Target, an L,D-transpeptidase from Alphaproteobacteria: MPRRMIVIAAVAAWLGGLASAQADVVVTVDKSAQRLSVAVDGFTRYRWPVSTARRGYRTPNGSYRPQWLARKWFSTIYDGSPMPYSIFFNGGYAIHGSYEISRLGRPASHGCIRLHPANAAVLFALVQANMQDTQIIVTGDRPPAPARVRGEAKQSRGEGRRPRGFQDIF

Starting minibinder: MEEFKRIVRSPVRRGALADFEQALRDGEVYFPFLPNGGRPSPADREQMLAAVREVRREAEEAAQ

Folding the sequences together gives this model.
């Protein structure tokens, strides 16, 4: 009877349901982890890689609400790149899809929060259905860039690769 | 409509008013202060387009 006890414990989650009777969507963007989490009715449903602002730009921390949604949009300020499934939450800052998939999981944007387009589509539909009950939290700090040896001499460049001995054109 | 006017008049929107006007015409934008999944009705869209055009005229005059 443990499975039916678990179903009754899921009915006992009516008490937990009191806490989750508040239908809400909470989107948490963790800049330190470069991850976005989606909680629905108090339960985490998704955790996705994102890309937030790179060095020199900002994705401002705070608690926000969706301001407006655009199924199709293009970045008019920077490079005209497509921003499918845009959720604008603070002026020009948005969560949106990006076709630069290989850059997700590390800071690479001019300030917006980039998602895989499939994940952006899921989030867009969820937020559109719950616009008045969606909270967007941006937290954490941009992780440091991978170490770069700026003072590394260029002459050692030719030997930076393991087979650079065979590239001895100096 | 005041929430919409705040969006249109924000400094970040000024550089994209033509694109915003087109997105509004194409039915590709949604707003939390509207019912029905935030979809503008035909009357809402007409009022919003008029507001966008007014702000564009103001911006063009200020650039003179």
């Amino acid at each position: 009877m443990p499975r039916r006890m678990i179903v009754i414990a899921a009915v006992a989650a009516w008490l937990g349901g009191l806490a989750s009777a508040q239908a809400d969507v909470v989107v948490t963007v963790d800049k330190s982890a470069q991850r976005l989490s989606v909680a629905v009715d108090g339960f985490t449903r998704y955790r996705w890689p994102v890309s937030t602002a790179r060095r020199g730009y900002r994705t401002p921390n705070g608690s926000y609400r969706p301001q407006w949604l655009a199924r199709k949009w293009f970045s008019t300020i920077y490079d005209g790149s497509p921003m499918p499934y845009s959720i604008f939450f603070n002026g020009g800052y948005a969560i949106h899809g990006s076709y630069e998939i290989s850059r997700l999981g590390r800071p690479a944007s001019h300030g917006c929060i980039r998602l895989h387009p499939a994940n952006a589509a899921v989030l867009f539909a969820l937020v559109q259905a719950n616009m008045q009950d969606t909270q967007i939290i941006v937290t954490g700090d941009r992780p440091p860039a991978p170490a770069r040896v700026r003072g590394e001499a260029k002459q050692s460049r030719g030997e930076g690769r393991r087979p650079r001995g065979f590239q001895d054109i100096f | 409509m005041e929430e919409f006017k705040r969006i249109v008049r924000s400094p970040v929107r000024r550089g994209a008013l033509a694109d915003f006007e087109q997105a509004l015409r194409d039915g590709e934008v949604y707003f939390p202060f509207l019912p029905n999944g935030g979809r503008p009705s035909p009357a809402d869209r007409e009022q919003m387009l008029a507001a966008v055009r007014e702000v564009r005229r103001e911006a063009e005059e200020a650039a003179q």

The site combines a target strand (Q67 to A70), loops carrying R71, W73, T76 and G92, and a helix bearing F124 and Q128. The binder's 28–32 loop runs along that strand, making backbone hydrogen bonds to L69 and R71, while its I7, R13, F20, V29 and F31 surround target W68. The binder has 64 residues, so any higher number belongs to the target. All structures and binding outcomes here are computed, not measured.

The first trial is F31I/F33L, and my prediction is that it weakens binding greatly. Binder F31 lies against target W68, and F33 grazes Q132. The variant has no reliable modelled placement, so neither swap can be singled out.

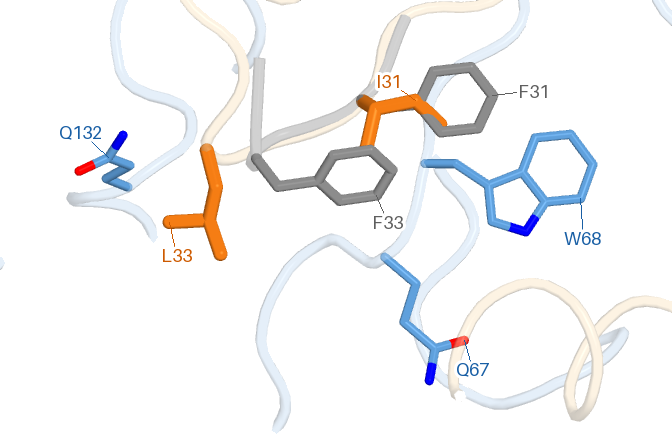
F31I/F33L near target Q67, W68 and Q132, with old side chains gray, new ones orange and target residues blue. Here and below, any dashes link polar atoms that lie close in one sampled model; the text goes by what most predictions agree on, which may be fewer bonds.

Predicted affinity for the I7T/R13K variant stays about the same. Both positions let go of target W68, while binder D19 picks up W73 and Y30 reaches R71, perhaps compensating. The starting design remains the parent sequence.

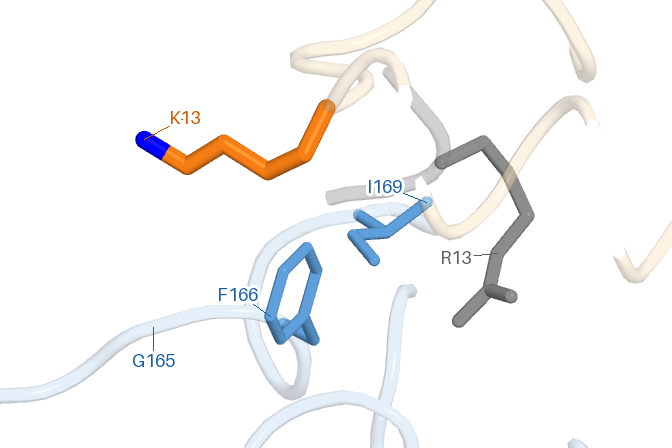
R13K with target G165, F166 and I169, the old binder overlaid on the new pose.

The D19Y/F31I substitution is predicted to reduce affinity. Tyrosine rests more fully against target W73 and T76, but I31 only brushes W68, and binder V29 loses A70. Short, branched isoleucine may be a poor replacement for a ring beside tryptophan.

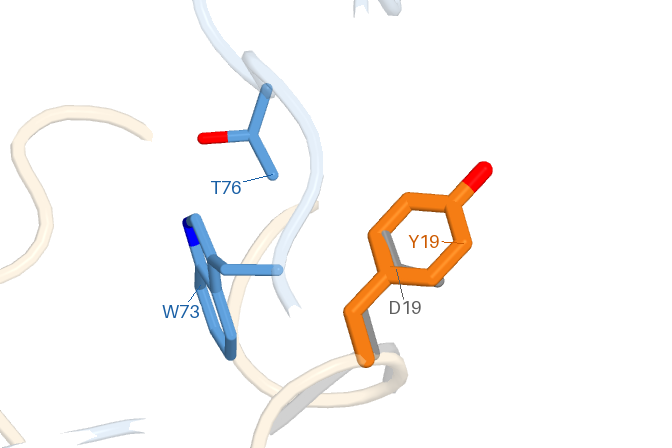
D19Y beside target W73 and T76.

For the S10Q/G37H variant, the computed affinity improves. Unlike serine, the longer Q10 reaches a hydrogen bond with target Q67. H37 keeps glycine's backbone bond to Q128 and adds contact with A129. Either could help, and both enter the parent sequence.

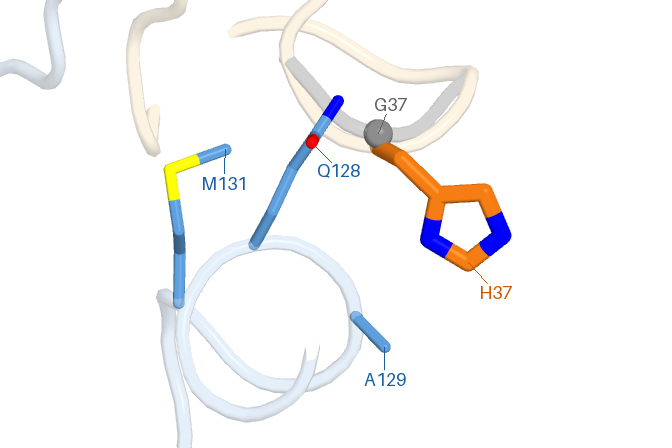
G37H with target Q128, A129 and M131.

Here's what Y30V/H37Q does in the model: it keeps affinity roughly unchanged. V30 gives up target F124 and the hydrogen bond to R71, but retains the backbone pairing with L69 and nonpolar contact with L69, Q128 and M131. Q37 reproduces histidine's contacts, so neither ring seems essential. The parent sequence stays.

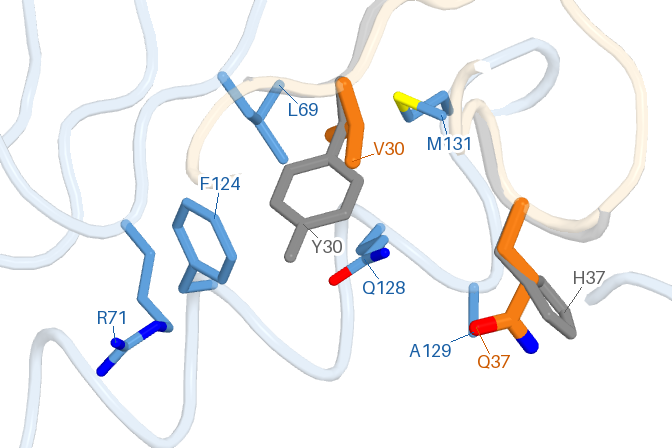
Y30V/H37Q among target L69, R71, F124, Q128, A129 and M131.

Calculations indicate that Y30Q/F33Y strongly disfavors complex formation. No dependable pose emerges. Polar glutamine may suit the greasy patch at target L69, F124 and M131 poorly, though the added hydroxyl at 33 could also matter.

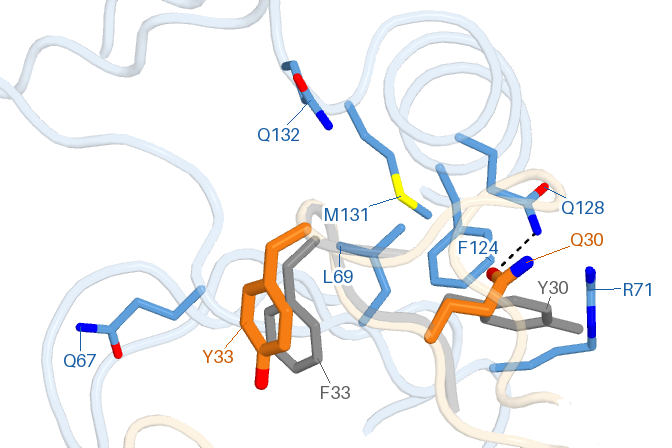
Y30Q/F33Y near target L69, F124, M131 and Q132.

I expect from the model that R14L/D19P strengthens binding. Position 14 has no lasting target contact either way, and P19 trades aspartate's contact with W73 for T76. Proline may steady the start of the binder's third helix, but the contacts don't settle the cause. Both swaps are carried forward.

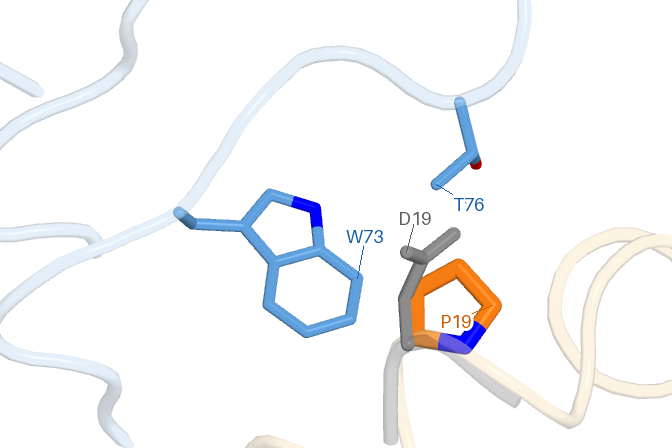
D19P beside target W73 and T76.

Predicted affinity for the V12L/E28D variant goes down. Binder V12 nestles against target I77, G91 and G92, whereas leucine loses that seat, and R13 leaves W68. D28 keeps both the backbone bond and the salt bridge to R71, so I suspect leucine's extra bulk.

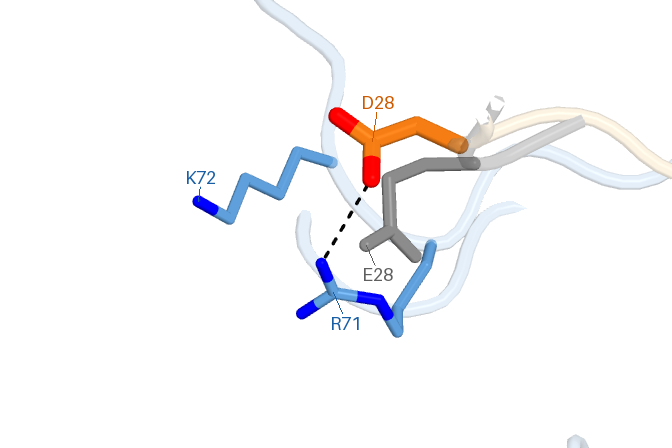
E28D with target R71 and K72.

The F20V/F33H substitution sharply reduces modelled affinity. Binder F20 spans target W68 and W73, while the smaller valine only skims W73, and Q10 loses its bond to Q67. H33 grazes Q132 as phenylalanine does, making the missing ring at 20 the likelier cause.

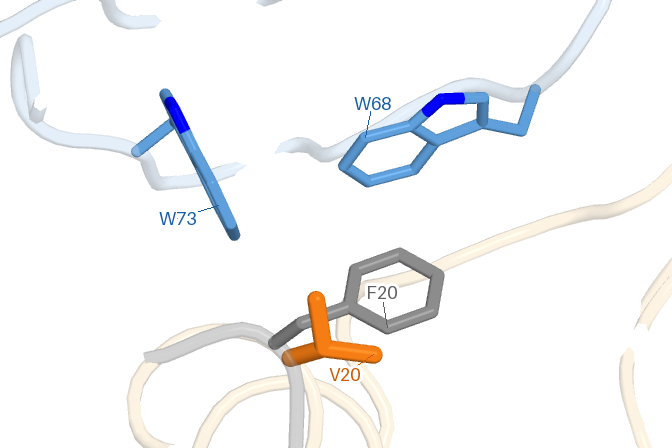
F20V beside target W68 and W73.

For the I7T/Y30M variant, the predicted affinity declines steeply. T7 hardly reaches target W68. M30 keeps L69, F124 and Q128 but loses M131 and the R71 hydrogen bond, and binder Q10, P19 and E28 shed contacts too. Earlier variants tolerate T7 or V30, so the trouble may be flexible methionine or the combination.

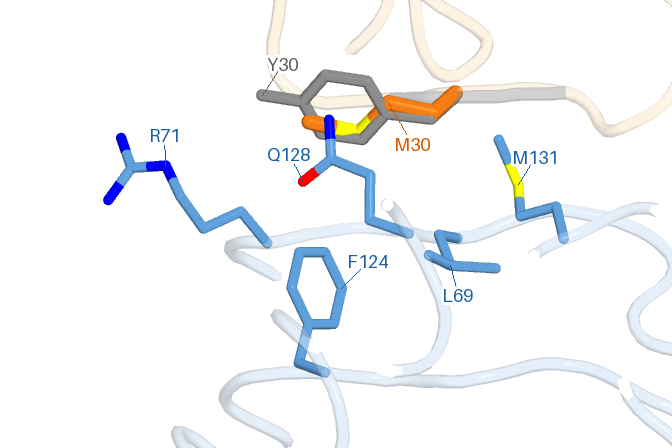
Y30M among target L69, R71, F124, Q128 and M131.

Here's what E28Y/F31M is predicted to do: it leaves affinity about level. Y28 trades the salt bridge with target R71 for contact with K72, keeping the backbone bond. M31 still lies against W68, suggesting that a long, unbranched nonpolar side chain can stand in for the ring. Neither swap is kept.

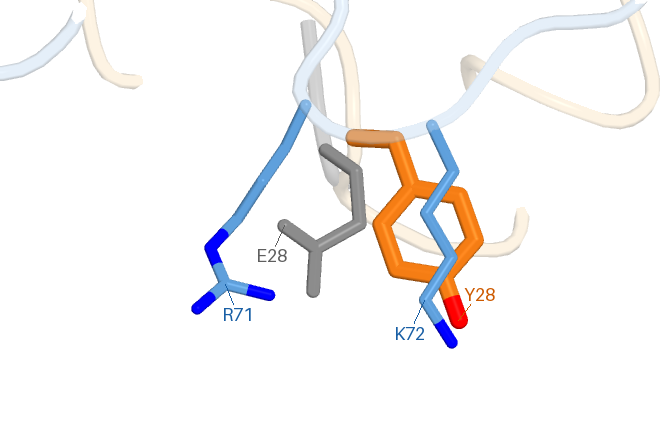
E28Y with target R71 and K72.

Calculations indicate that A23I/F31E heavily disfavors the complex, which can no longer be placed with any certainty. Isoleucine may crowd target W73 where alanine fits, and glutamate puts a charge where phenylalanine covers W68. Either could be responsible.

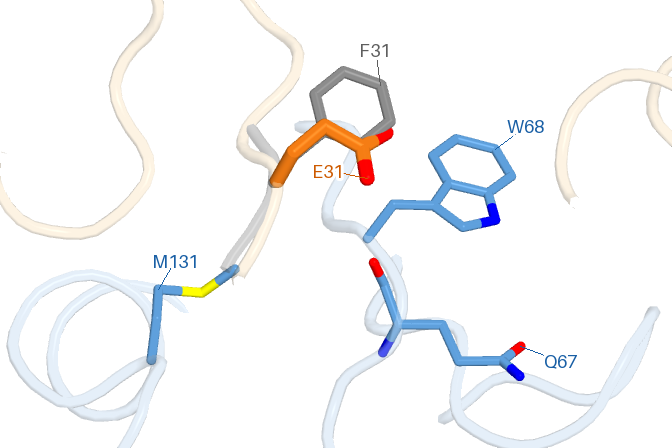
F31E near target Q67, W68 and M131.

My prediction is that E28G/F33W strengthens binding. G28 loses its side-chain interactions with target R71, salt bridge included, but keeps the backbone bond. W33 only brushes Q67 and Q132. These contacts don't explain the gain, though glycine might ease the loop's turn. Both swaps join the parent sequence.

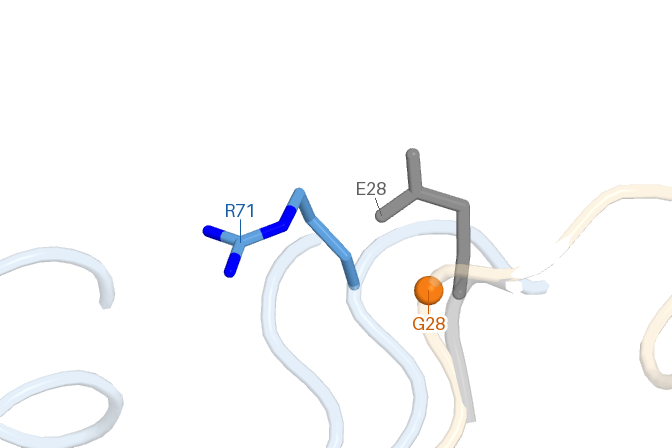
E28G beside target R71.

Predicted affinity for the I7F/V12A variant drops. F7 meets target W68 as isoleucine does, but A12 leaves I77, G91 and G92 and touches F170 instead. Binder Q10 also loses Q67. Alanine is probably too small for valine's niche, although the larger F7 may contribute.

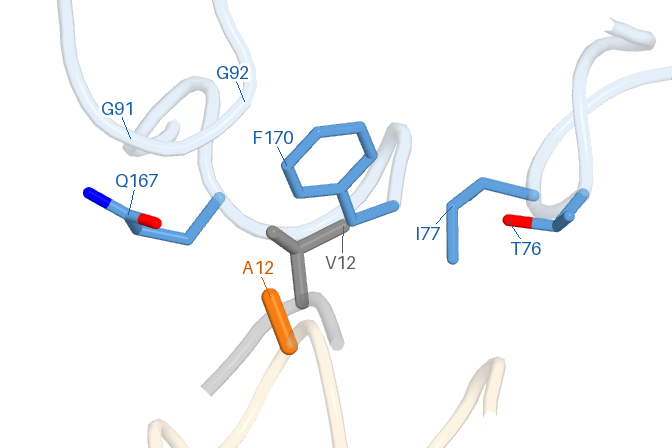
V12A with target I77, G91, G92 and F170.

The I7Y/Q10F substitution greatly reduces predicted affinity. Y7 adds contact with target Q67 and a hydrogen bond to W68, but F10 cannot make glutamine's bond to Q67. The binder shifts, pulling V12 off I77 and G92 and R13 off W68. The new rings may disturb the overall fit.

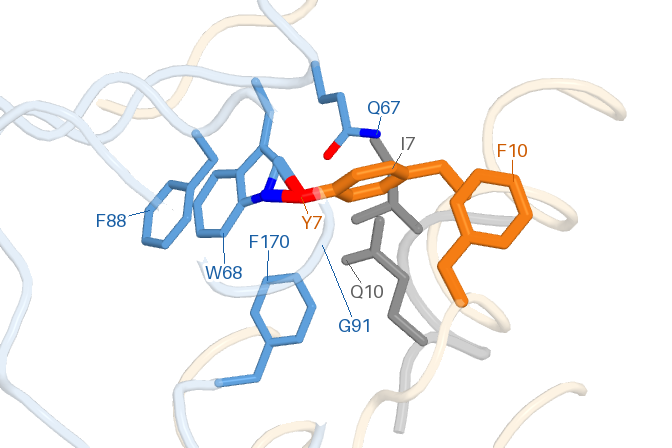
I7Y/Q10F near target Q67, W68, F88, G91 and F170.

For the I7F/P32L variant, the modelled affinity declines severely. F7 stays on target W68, and L32 keeps proline's contacts while adding R65 and a backbone bond to Q67. Elsewhere, binder Q10 loses Q67, V12 loses I77 and Y30 loses M131. Proline's rigidity may have been holding the loop in a useful shape, though F7 is also suspect.

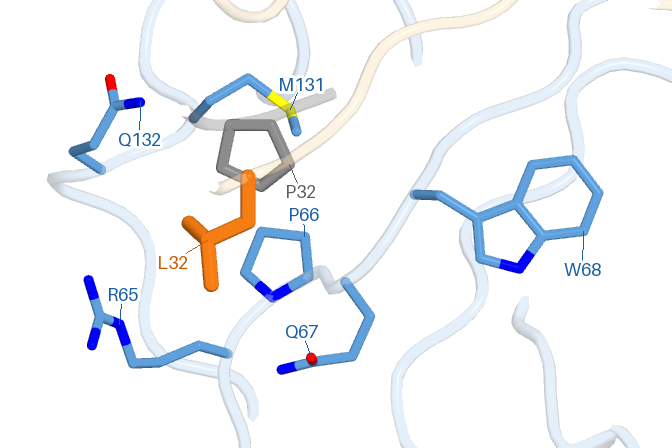
P32L among target R65, Q67, M131 and Q132.

Here's what V12N/R13E does to computed affinity: it lowers it substantially. N12 leaves target G91 and G92, E13 leaves W68, and both merely skim I77. Polar asparagine probably suits valine's niche badly, and glutamate reverses the charge beside the tryptophan.

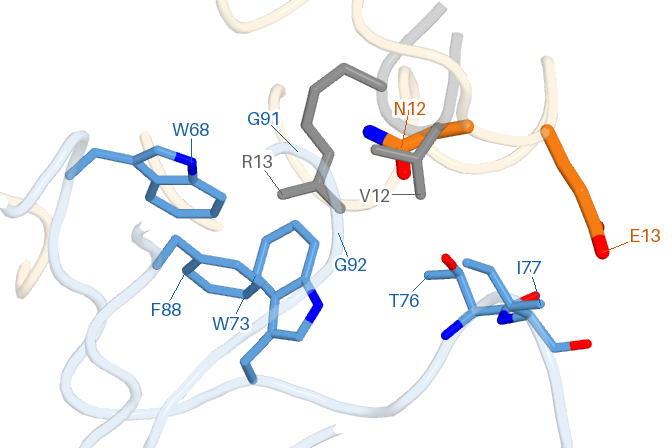
V12N/R13E near target W68, I77, G91 and G92.

The best design overall is S10Q/R14L/D19P/E28G/F33W/G37H, with a confidently modelled interface and predicted binding far better than at the start.

Final sequence: MEEFKRIVRQPVRLGALAPFEQALRDGGVYFPWLPNHGRPSPADREQMLAAVREVRREAEEAAQ

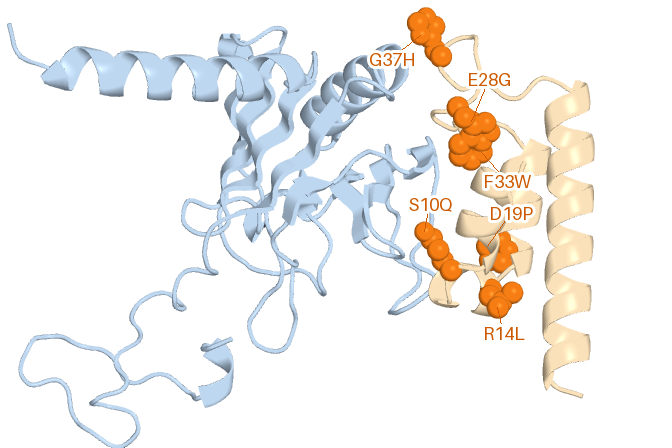
The final complex, with the target pale blue, the binder pale orange and the changed side chains as orange spheres.

Since every swap comes paired with another, advice on single positions is inference. The predictions favor a binder loop that pairs its backbone with target L69 and R71, and nonpolar cover for W68 and W73. That means phenylalanine at binder 20, phenylalanine or methionine at 31, alanine at 23 and isoleucine at 7. Tyrosine or valine at 30 suits the patch around L69 and M131, and proline at 32 sits between Q67 and M131. Valine at 12 fits against I77, G91 and G92, where larger, smaller and polar replacements all accompany losses.

Around the edges, the predictions favor glutamine at 10 for target Q67, proline at 19 by T76, histidine or glutamine at 37 by Q128 and A129, and glycine at 28 together with tryptophan at 33. The salt bridge to R71 appears dispensable. They argue against aromatics at 7, isoleucine or glutamate at 31, glutamine or methionine at 30, shrinking F20, and gaining local contacts at the cost of the wider fit.